The binder covers a patch of helix, strand and loop on a response regulator from an Acidobacteriaceae bacterium, where exposed hydrophobic side chains lie among charged ones. It is a nanobody, and both chains are numbered sequentially, without an antibody numbering scheme.

Target: MKVLVADDDRDQLSLRCMLLGRSGFETLPAGTAAFALDLAAAHRPSCAVLDLRFPTRERGLQLIRDLKALDPALRIVVLTGADAHRLAQAPEKTLIDAIITKGSPSSALIEKLRAFASQPGCDG

Starting nanobody: QVQLVESGGGLVQAGGSLRLSCAASGNIDYFQVMGWYRQTPGSQRELVATIFQHEDVEAGNTNYVDSVKGRFTISGDNAKNTVYLQMSSLKPEDTAVYYCNLEVFPDGFSPPGEYWGQGTQVTVSS

Predicted structure:
């Protein structure tokens, strides 16, 4: 399963791609929104794992909108820190398939992605 | 401030090989993402291959579009700030102008964003 991984922190991007790769995912790393959209168009990943601040909350929300416009079937997982409750009230919440709080065990992300891979056509 | 220069294009018969190079000038961090795109007249530029390098990953994280998998290899030489695209088993459909792209993270020395080369023509005759 191909997973787009977007983070503007290159060390976090590398770590996340390494962890997901060891779990059997093919990772597509992106450091900017423009490159993330190029990867999504070219490779048609099943899921995207996005840092909400990319580099800002507003730019991250814009990427979510653009990715869903590009591929409505793309499942979006958002990693968020202190913004989790604000995101729950944002209009873009309807475009997000899962929200994972930063600091959660890495197994939480892996389990969510595996659940998506086993459930074709699952909403949410 | 960052400049990308492609080289290595040319005319080759189907089944042949070419090696493209993309040299980046300036002080570029090892942790950049670099890619190759191609464009034919009248079409949008399309992604071909990407490499993301980090000190903990010697071979880099490489990704290829399906049409080139098994035929093209992207690699990097961080000491020379250079990325290569080794193209093998070339087909007439691979004929295009090939562009190098560099993604700079905010913690680099250059302004963050995308940088593009001038392009190099690859022509594959039947």
């Amino acid at each position: 399963m191909k997973v787009l991984v977007a983070d503007d922190d290159r060390d976090q991007l590398s770590l996340r791609c390494m962890l997901l790769g060891r779990s059997g995912f093919e990772t597509l790393p992106a450091g900017t929104a423009a490159f993330a959209l190029d990867l999504a168009a070219a490779h048609r990943p099943s899921c995207a794992v996005l840092d909400l601040r990319f580099p800002t909350r507003e730019r991250g929300l814009q990427l979510i909108r653009d990715l869903k416009a590009l591929d409505p079937a793309l499942r979006i997982v958002v990693l968020t820190g202190a913004d989790a409750h604000r995101l729950a009230q944002a209009p873009e919440k309807t475009l997000i398939d899962a929200i994972i709080t930063k600091g959660s065990p890495s197994s939480a992300l892996i389990e969510k992605l595996r659940a998506f891979a086993s459930q074709p056509g699952c909403d949410g | 401030q960052v400049q990308l220069v492609e080289s290595g294009g040319g005319l080759v018969q189907a089944g042949g090989s070419l090696r493209l190079s993309c040299a980046a000038s300036g002080n570029i961090d090892y942790f950049q993402v670099m890619g190759w795109y191609r464009q034919t007249p009248g079409s949008q530029r399309e992604l071909v291959a990407t490499i993301f390098q980090h000190e903990d990953v010697e071979a880099g994280n490489t990704n290829y579009v399906d049409s080139v998998k098994g035929r093209f290899t992207i690699s990097g030489d961080n000491a020379k700030n250079t990325v290569y695209l080794q193209m093998s088993s070339l087909k007439p459909e691979d004929t295009a102008v090939y562009y190098c792209n560099l993604e700079v993270f905010p913690d680099g020395f250059s302004p963050p964003g995308e940088y593009w080369g001038q392009g190099t023509q690859v022509t594959v005759s039947s």

All structures and binding outcomes here are predictions from modeled interfaces, not measurements. Each design is built on the current lead, initially the starting nanobody, and compared with it.

We begin with H54->Y + P106->K. In CDR2, H54 hydrogen-bonds to target D11 and touches S14, while P106 in CDR3 rests on target D8. Predicted affinity worsens. Y54 lies against target S14 and M18 without the D11 bond, and K106 finds no steady partner. Either loss could be responsible.

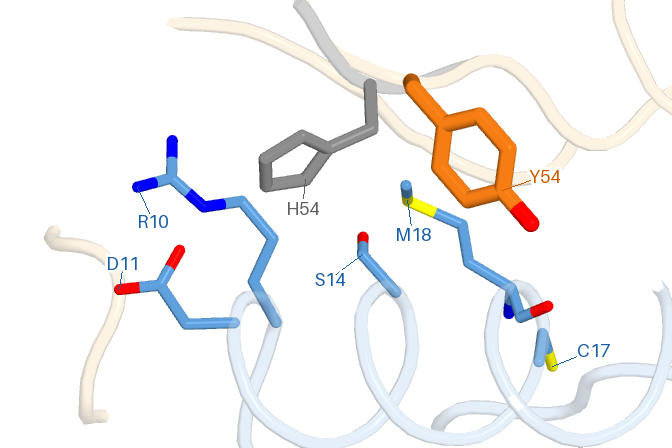
H54->Y near target D11, S14 and M18, with the old side chain gray, the new one orange and target residues blue. Only one of the repeated predictions is pictured each time, with dashes for its possible hydrogen bonds; only those that persist from model to model count as bonds in the text.

Next is F31->P + T50->Y + F52->Y + P106->G. F31 in CDR1 touches target R10, and P106 touches D8. In CDR2, T50 meets target F35, and F52 covers L13, S14 and P29. The variant probably binds about as well as the current lead, which stays. In a shifted pose, Y50 reaches target F35, L39 and H43, and Y52 hydrogen-bonds to the P29 backbone. P31 and G106 make no lasting contact, so gains and losses may cancel.

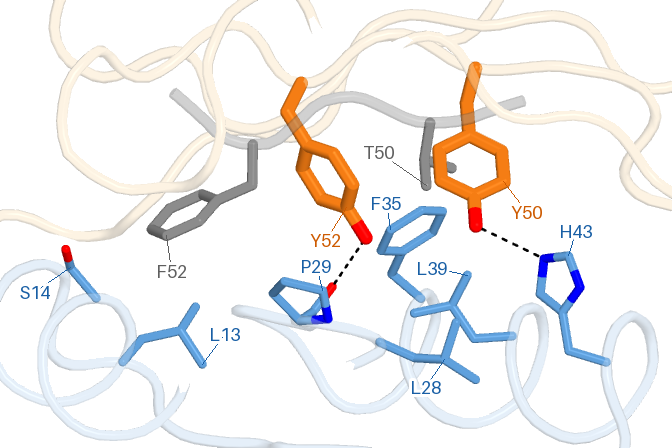
F52->Y and T50->Y with target P29, F35, L39 and H43.

F52->Q + E103->L + F105->K + E114->M changes F52, on the target's L13/P29 patch, and three CDR3 residues. E103 hydrogen-bonds to target G31 and T32, F105 spans D8 to R10 plus L13 and G31, and E114 bonds to the F35 backbone near D38. The complex is expected to be less stable. The nanobody docks differently, around target K68 and T94, plausibly because the original site has lost two rings and several hydrogen bonds.

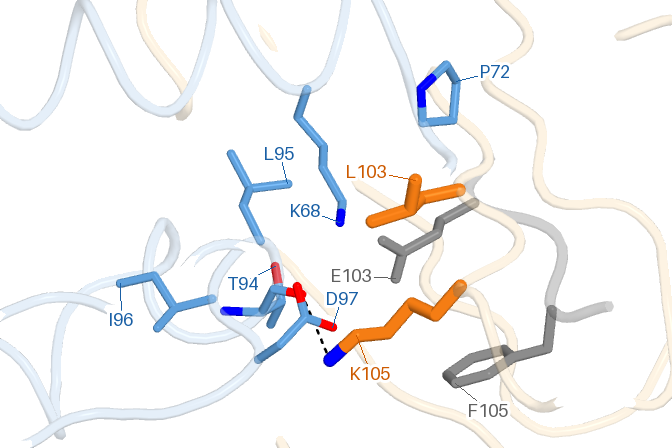
F105->K and E103->L near target K68 and T94, with the old binder overlaid on the new pose.

F31->L + F52->L + E103->Y + E114->Y replaces the rings on target R10 and L13/P29, and the glutamates bonded to target G31, T32 and F35. It is predicted to leave a far poorer binder. No reliable pose emerges. Tyrosine may be too bulky to reproduce the glutamates' bonds, though the leucines could matter as much.

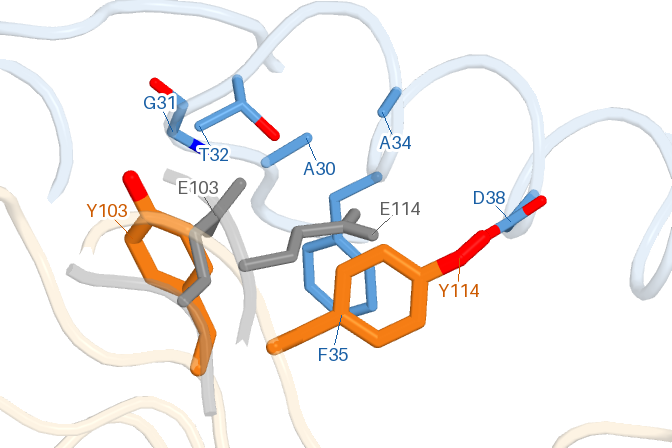
E103->Y and E114->Y beside target G31, T32, F35 and D38.

With F31->Q + T50->D, the old residues lie against target R10 and F35, respectively. Computed affinity falls steeply, and the model cannot place the binder with confidence. One likely cost is burying a carboxylate against the nonpolar F35 ring.

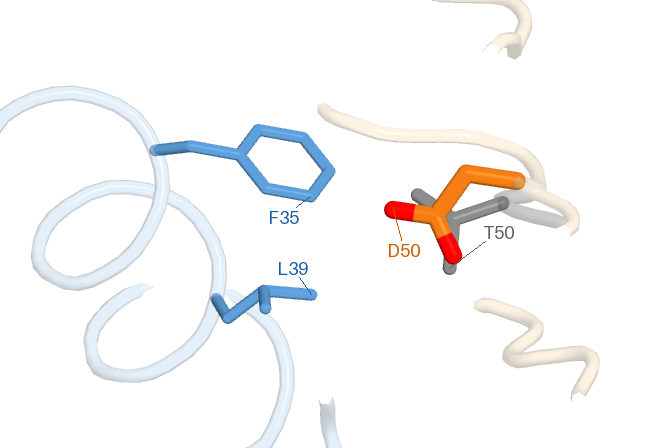
T50->D by target F35 and L39, with the variant overlaid on the earlier pose.

F52->V + H54->Q + F105->V + E114->R alters both rings that touch target L13, along with the hydrogen bonds to target D11 and the F35 backbone. Predicted affinity decreases sharply, with no dependable pose. Valines probably cover too little surface, and placing arginine where it might meet target D38 does not rescue the combination.

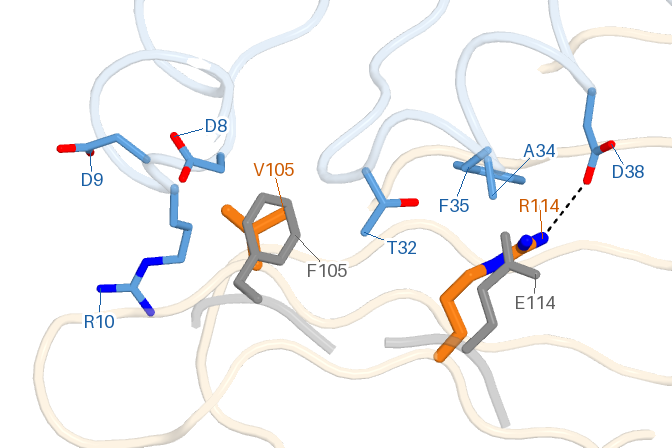
F105->V and E114->R near target D8, R10, F35 and D38.

Now take Q32->D + F52->Y + F105->W + D107->K. Q32 in CDR1 has no steady contact, F52 and F105 share target L13, and D107 in CDR3 forms a salt bridge with target R10. Predicted affinity improves, and this becomes the current lead.

D32 now pairs with target R10, while K107 has no steady partner. Y52 keeps target L13 and P29 and bonds to the S14 backbone. W105 covers target R10, L13 and G31 and bonds to the D8 backbone. Rings that can also donate hydrogen bonds plausibly suit this partly polar surface, but no single replacement can take the credit.

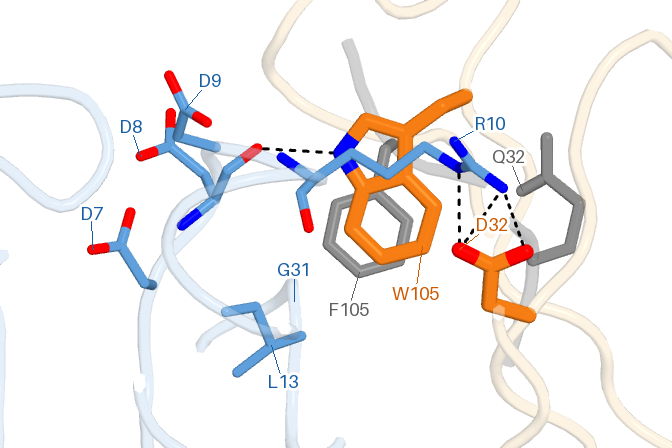
F105->W and Q32->D around target D8, R10, L13 and G31.

Y52->Q + E55->R changes the tyrosine on target L13, S14 and P29, and a CDR2 glutamate that forms a salt bridge with target R10. This variant is probably a much weaker binder. The pose shifts, and Q52 retains target P29 and bonds to the T27 backbone but leaves L13. R55 sits near target R10, and the D32 bridge disappears. Charge repulsion and the missing ring are both plausible causes.

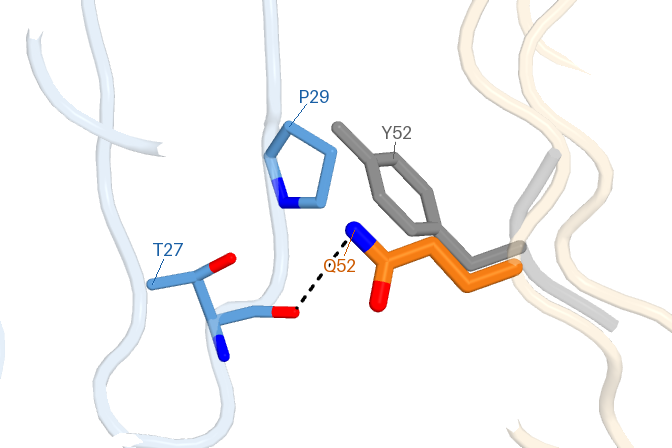
Y52->Q with target T27 and P29, the old binder overlaid on the new pose.

In T50->I + P111->K, T50 rests on target F35 and P111 in CDR3 on target P55. The complex is expected to be far less stable, and no convincing pose is found. The contacts do not explain this. Size alone at position 50 seems unlikely, since tyrosine was accommodated earlier.

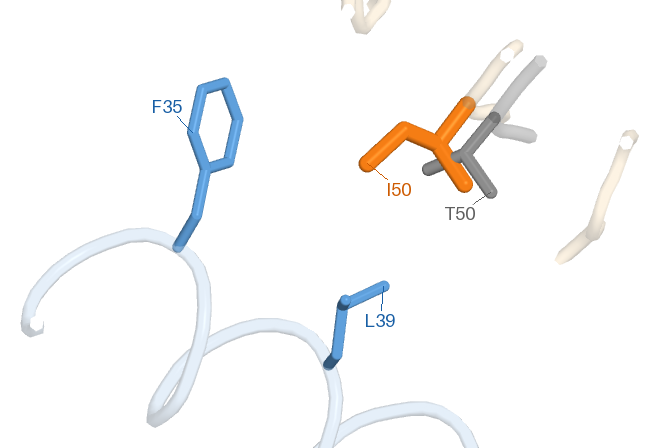
T50->I next to target F35 and L39.

Y52->K + N101->Q replaces the ring on target L13 and P29, plus a CDR3 residue that only grazes target F35. The prediction is a much poorer binder, with no settled placement. Lysine is probably a poor substitute for a flat ring on this hydrophobic patch, although Q101 is not tested separately.

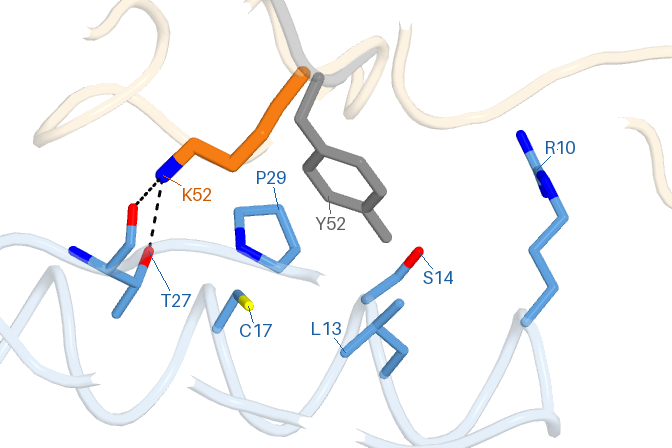
Y52->K among target R10, L13, S14 and P29.

E55->L + D56->L removes two CDR2 acids. E55 pairs with target R10, and D56 just brushes target S14 and M18. Computed affinity rises, and the pair is carried forward in the current lead.

The pose shifts so that L55 lies on target L13, S14 and P29, while L56 stays marginal. Y52 now bonds to the target P29 backbone and meets F35, and Y30 in CDR1 gains a hydrogen bond to target R10. Covering the hydrophobic patch probably outweighs the lost salt bridge, especially with D32 still pairing with R10. The contacts point to L55, but the two leucines are only tested together.

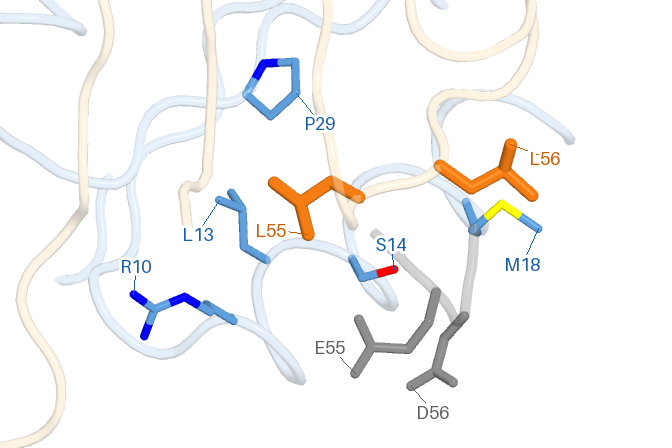
E55->L and D56->L near target L13, S14, M18 and P29, with the old binder overlaid on the new pose.

Consider L55->M + V57->G + E58->G + F109->E. In CDR2, L55 covers target L13, S14 and P29, V57 skims T27 and P29, and E58 lies against G21 and R22. F109 in CDR3 has no steady contact. Predicted affinity decreases. The pose moves, M55 only grazes target R10, and the other three make no lasting contact. Lost packing and a looser, glycine-rich loop are likely contributors.

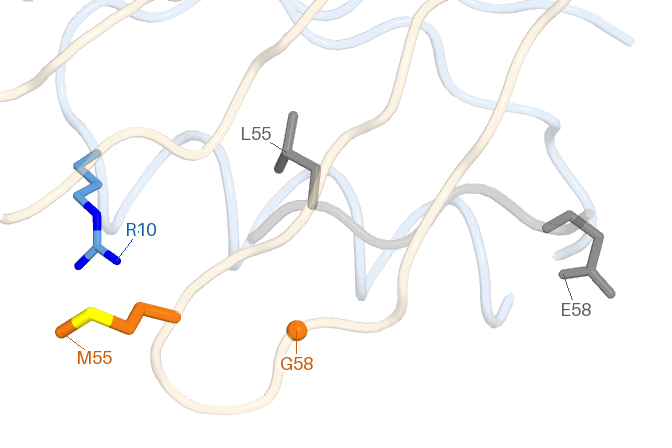
L55->M and E58->G with target R10, the old binder overlaid on the new pose.

In V33->I + E58->L + E103->I + W105->N, V33 of CDR1 and E103 both touch target F35, E103 lies near D38, and E58 meets G21 and R22. W105 spans target L13, A30, G31, T32 and F35, with its backbone bonded to R10. Predicted affinity worsens greatly, and no trustworthy pose remains. Asparagine cannot cover what tryptophan does, which may outweigh any relief from removing an acid near target D38.

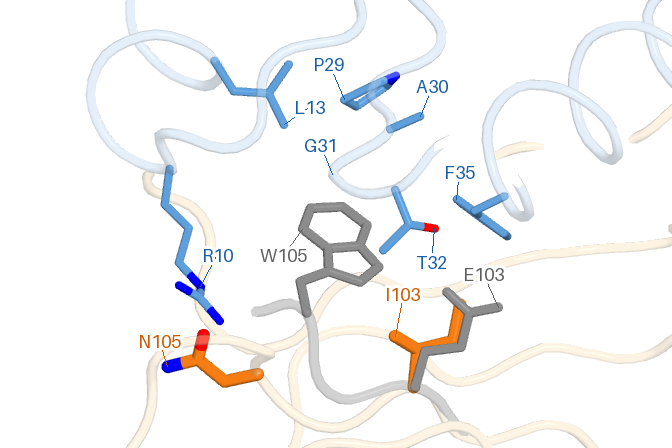
W105->N and E103->I by target L13, G31, T32 and F35, with the variant overlaid on the earlier pose.

D32->A + Y52->D + L56->F + K107->R changes the salt bridge to target R10 and the ring on target P29 and F35. L56 and K107 make only glancing contacts, with target S14/M18 and R10 respectively. The variant probably binds far more weakly, and its position is unresolved. Losing the bridge while putting charge on a nonpolar patch is a reasonable explanation.

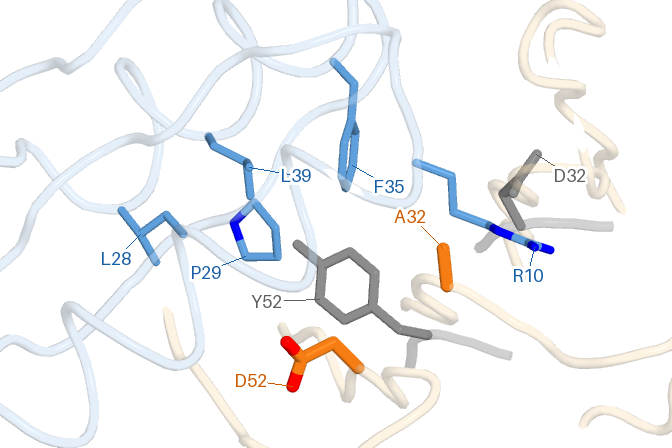
Y52->D and D32->A near target R10, P29 and F35.

Y30->H + Y52->F + V57->L + W105->L affects Y30's bond to target R10, Y52's bond to the P29 backbone, V57's light contact with T27 and P29, and W105's broad footprint from L13 to F35. The complex is expected to be much less stable.

In the shifted pose, H30 touches target R10 without a hydrogen bond, and L105 reaches only R10 and G31. F52 returns to target L13, S14 and P29, L57 meets S14 and M18, and L55 loses L13 and S14. Phenylalanine served at position 52 in the starting nanobody, but here it may compete with L55, compounding the loss of tryptophan.

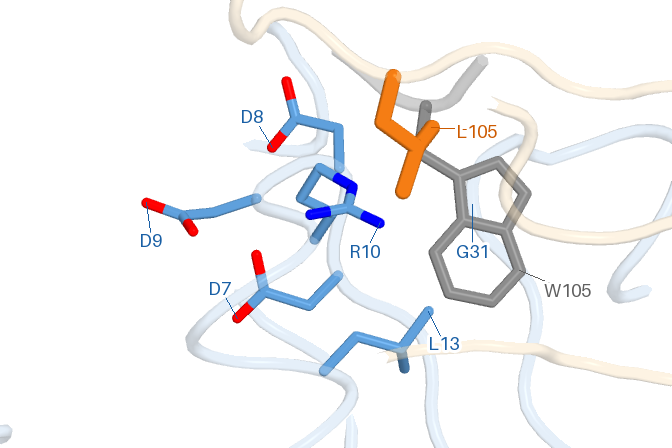
W105->L near target R10, L13 and G31, with the old binder overlaid on the new pose.

The best design overall carries Q32->D + F52->Y + E55->L + D56->L + F105->W + D107->K. It is predicted to bind far better than the starting nanobody, with a confidently modeled interface.

Final nanobody: QVQLVESGGGLVQAGGSLRLSCAASGNIDYFDVMGWYRQTPGSQRELVATIYQHLLVEAGNTNYVDSVKGRFTISGDNAKNTVYLQMSSLKPEDTAVYYCNLEVWPKGFSPPGEYWGQGTQVTVSS

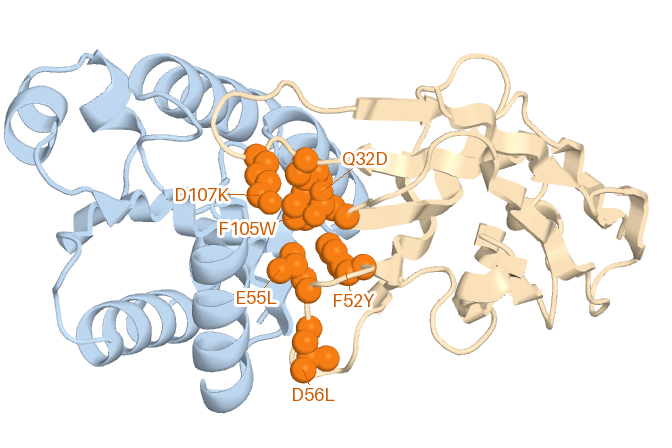
The final complex, with the target pale blue, the binder pale orange and side chains that differ from the start as orange spheres.

For this target, the predictions favor covering L13, P29 and F35 with rings and nonpolar side chains. On the binder, that means tyrosine at 52, tryptophan at 105 and leucine at 55, with V33, L47 and T50 also against target F35. Target R10 is best served by an acid at binder position 32 and a hydrogen bond from Y30. The framework contributes too: Y37 bonds to target D38, while D66 and K69 pair with target K2 and E26.

The predictions argue against nonaromatic residues at binder positions 52 and 105, aspartate facing target F35, arginine at 55 beside target R10, and glycines in place of CDR2 contacts. Designs replacing E103 with a hydrophobic residue also score worse. Every design combines several replacements, so these preferences are inferences from patterns across designs.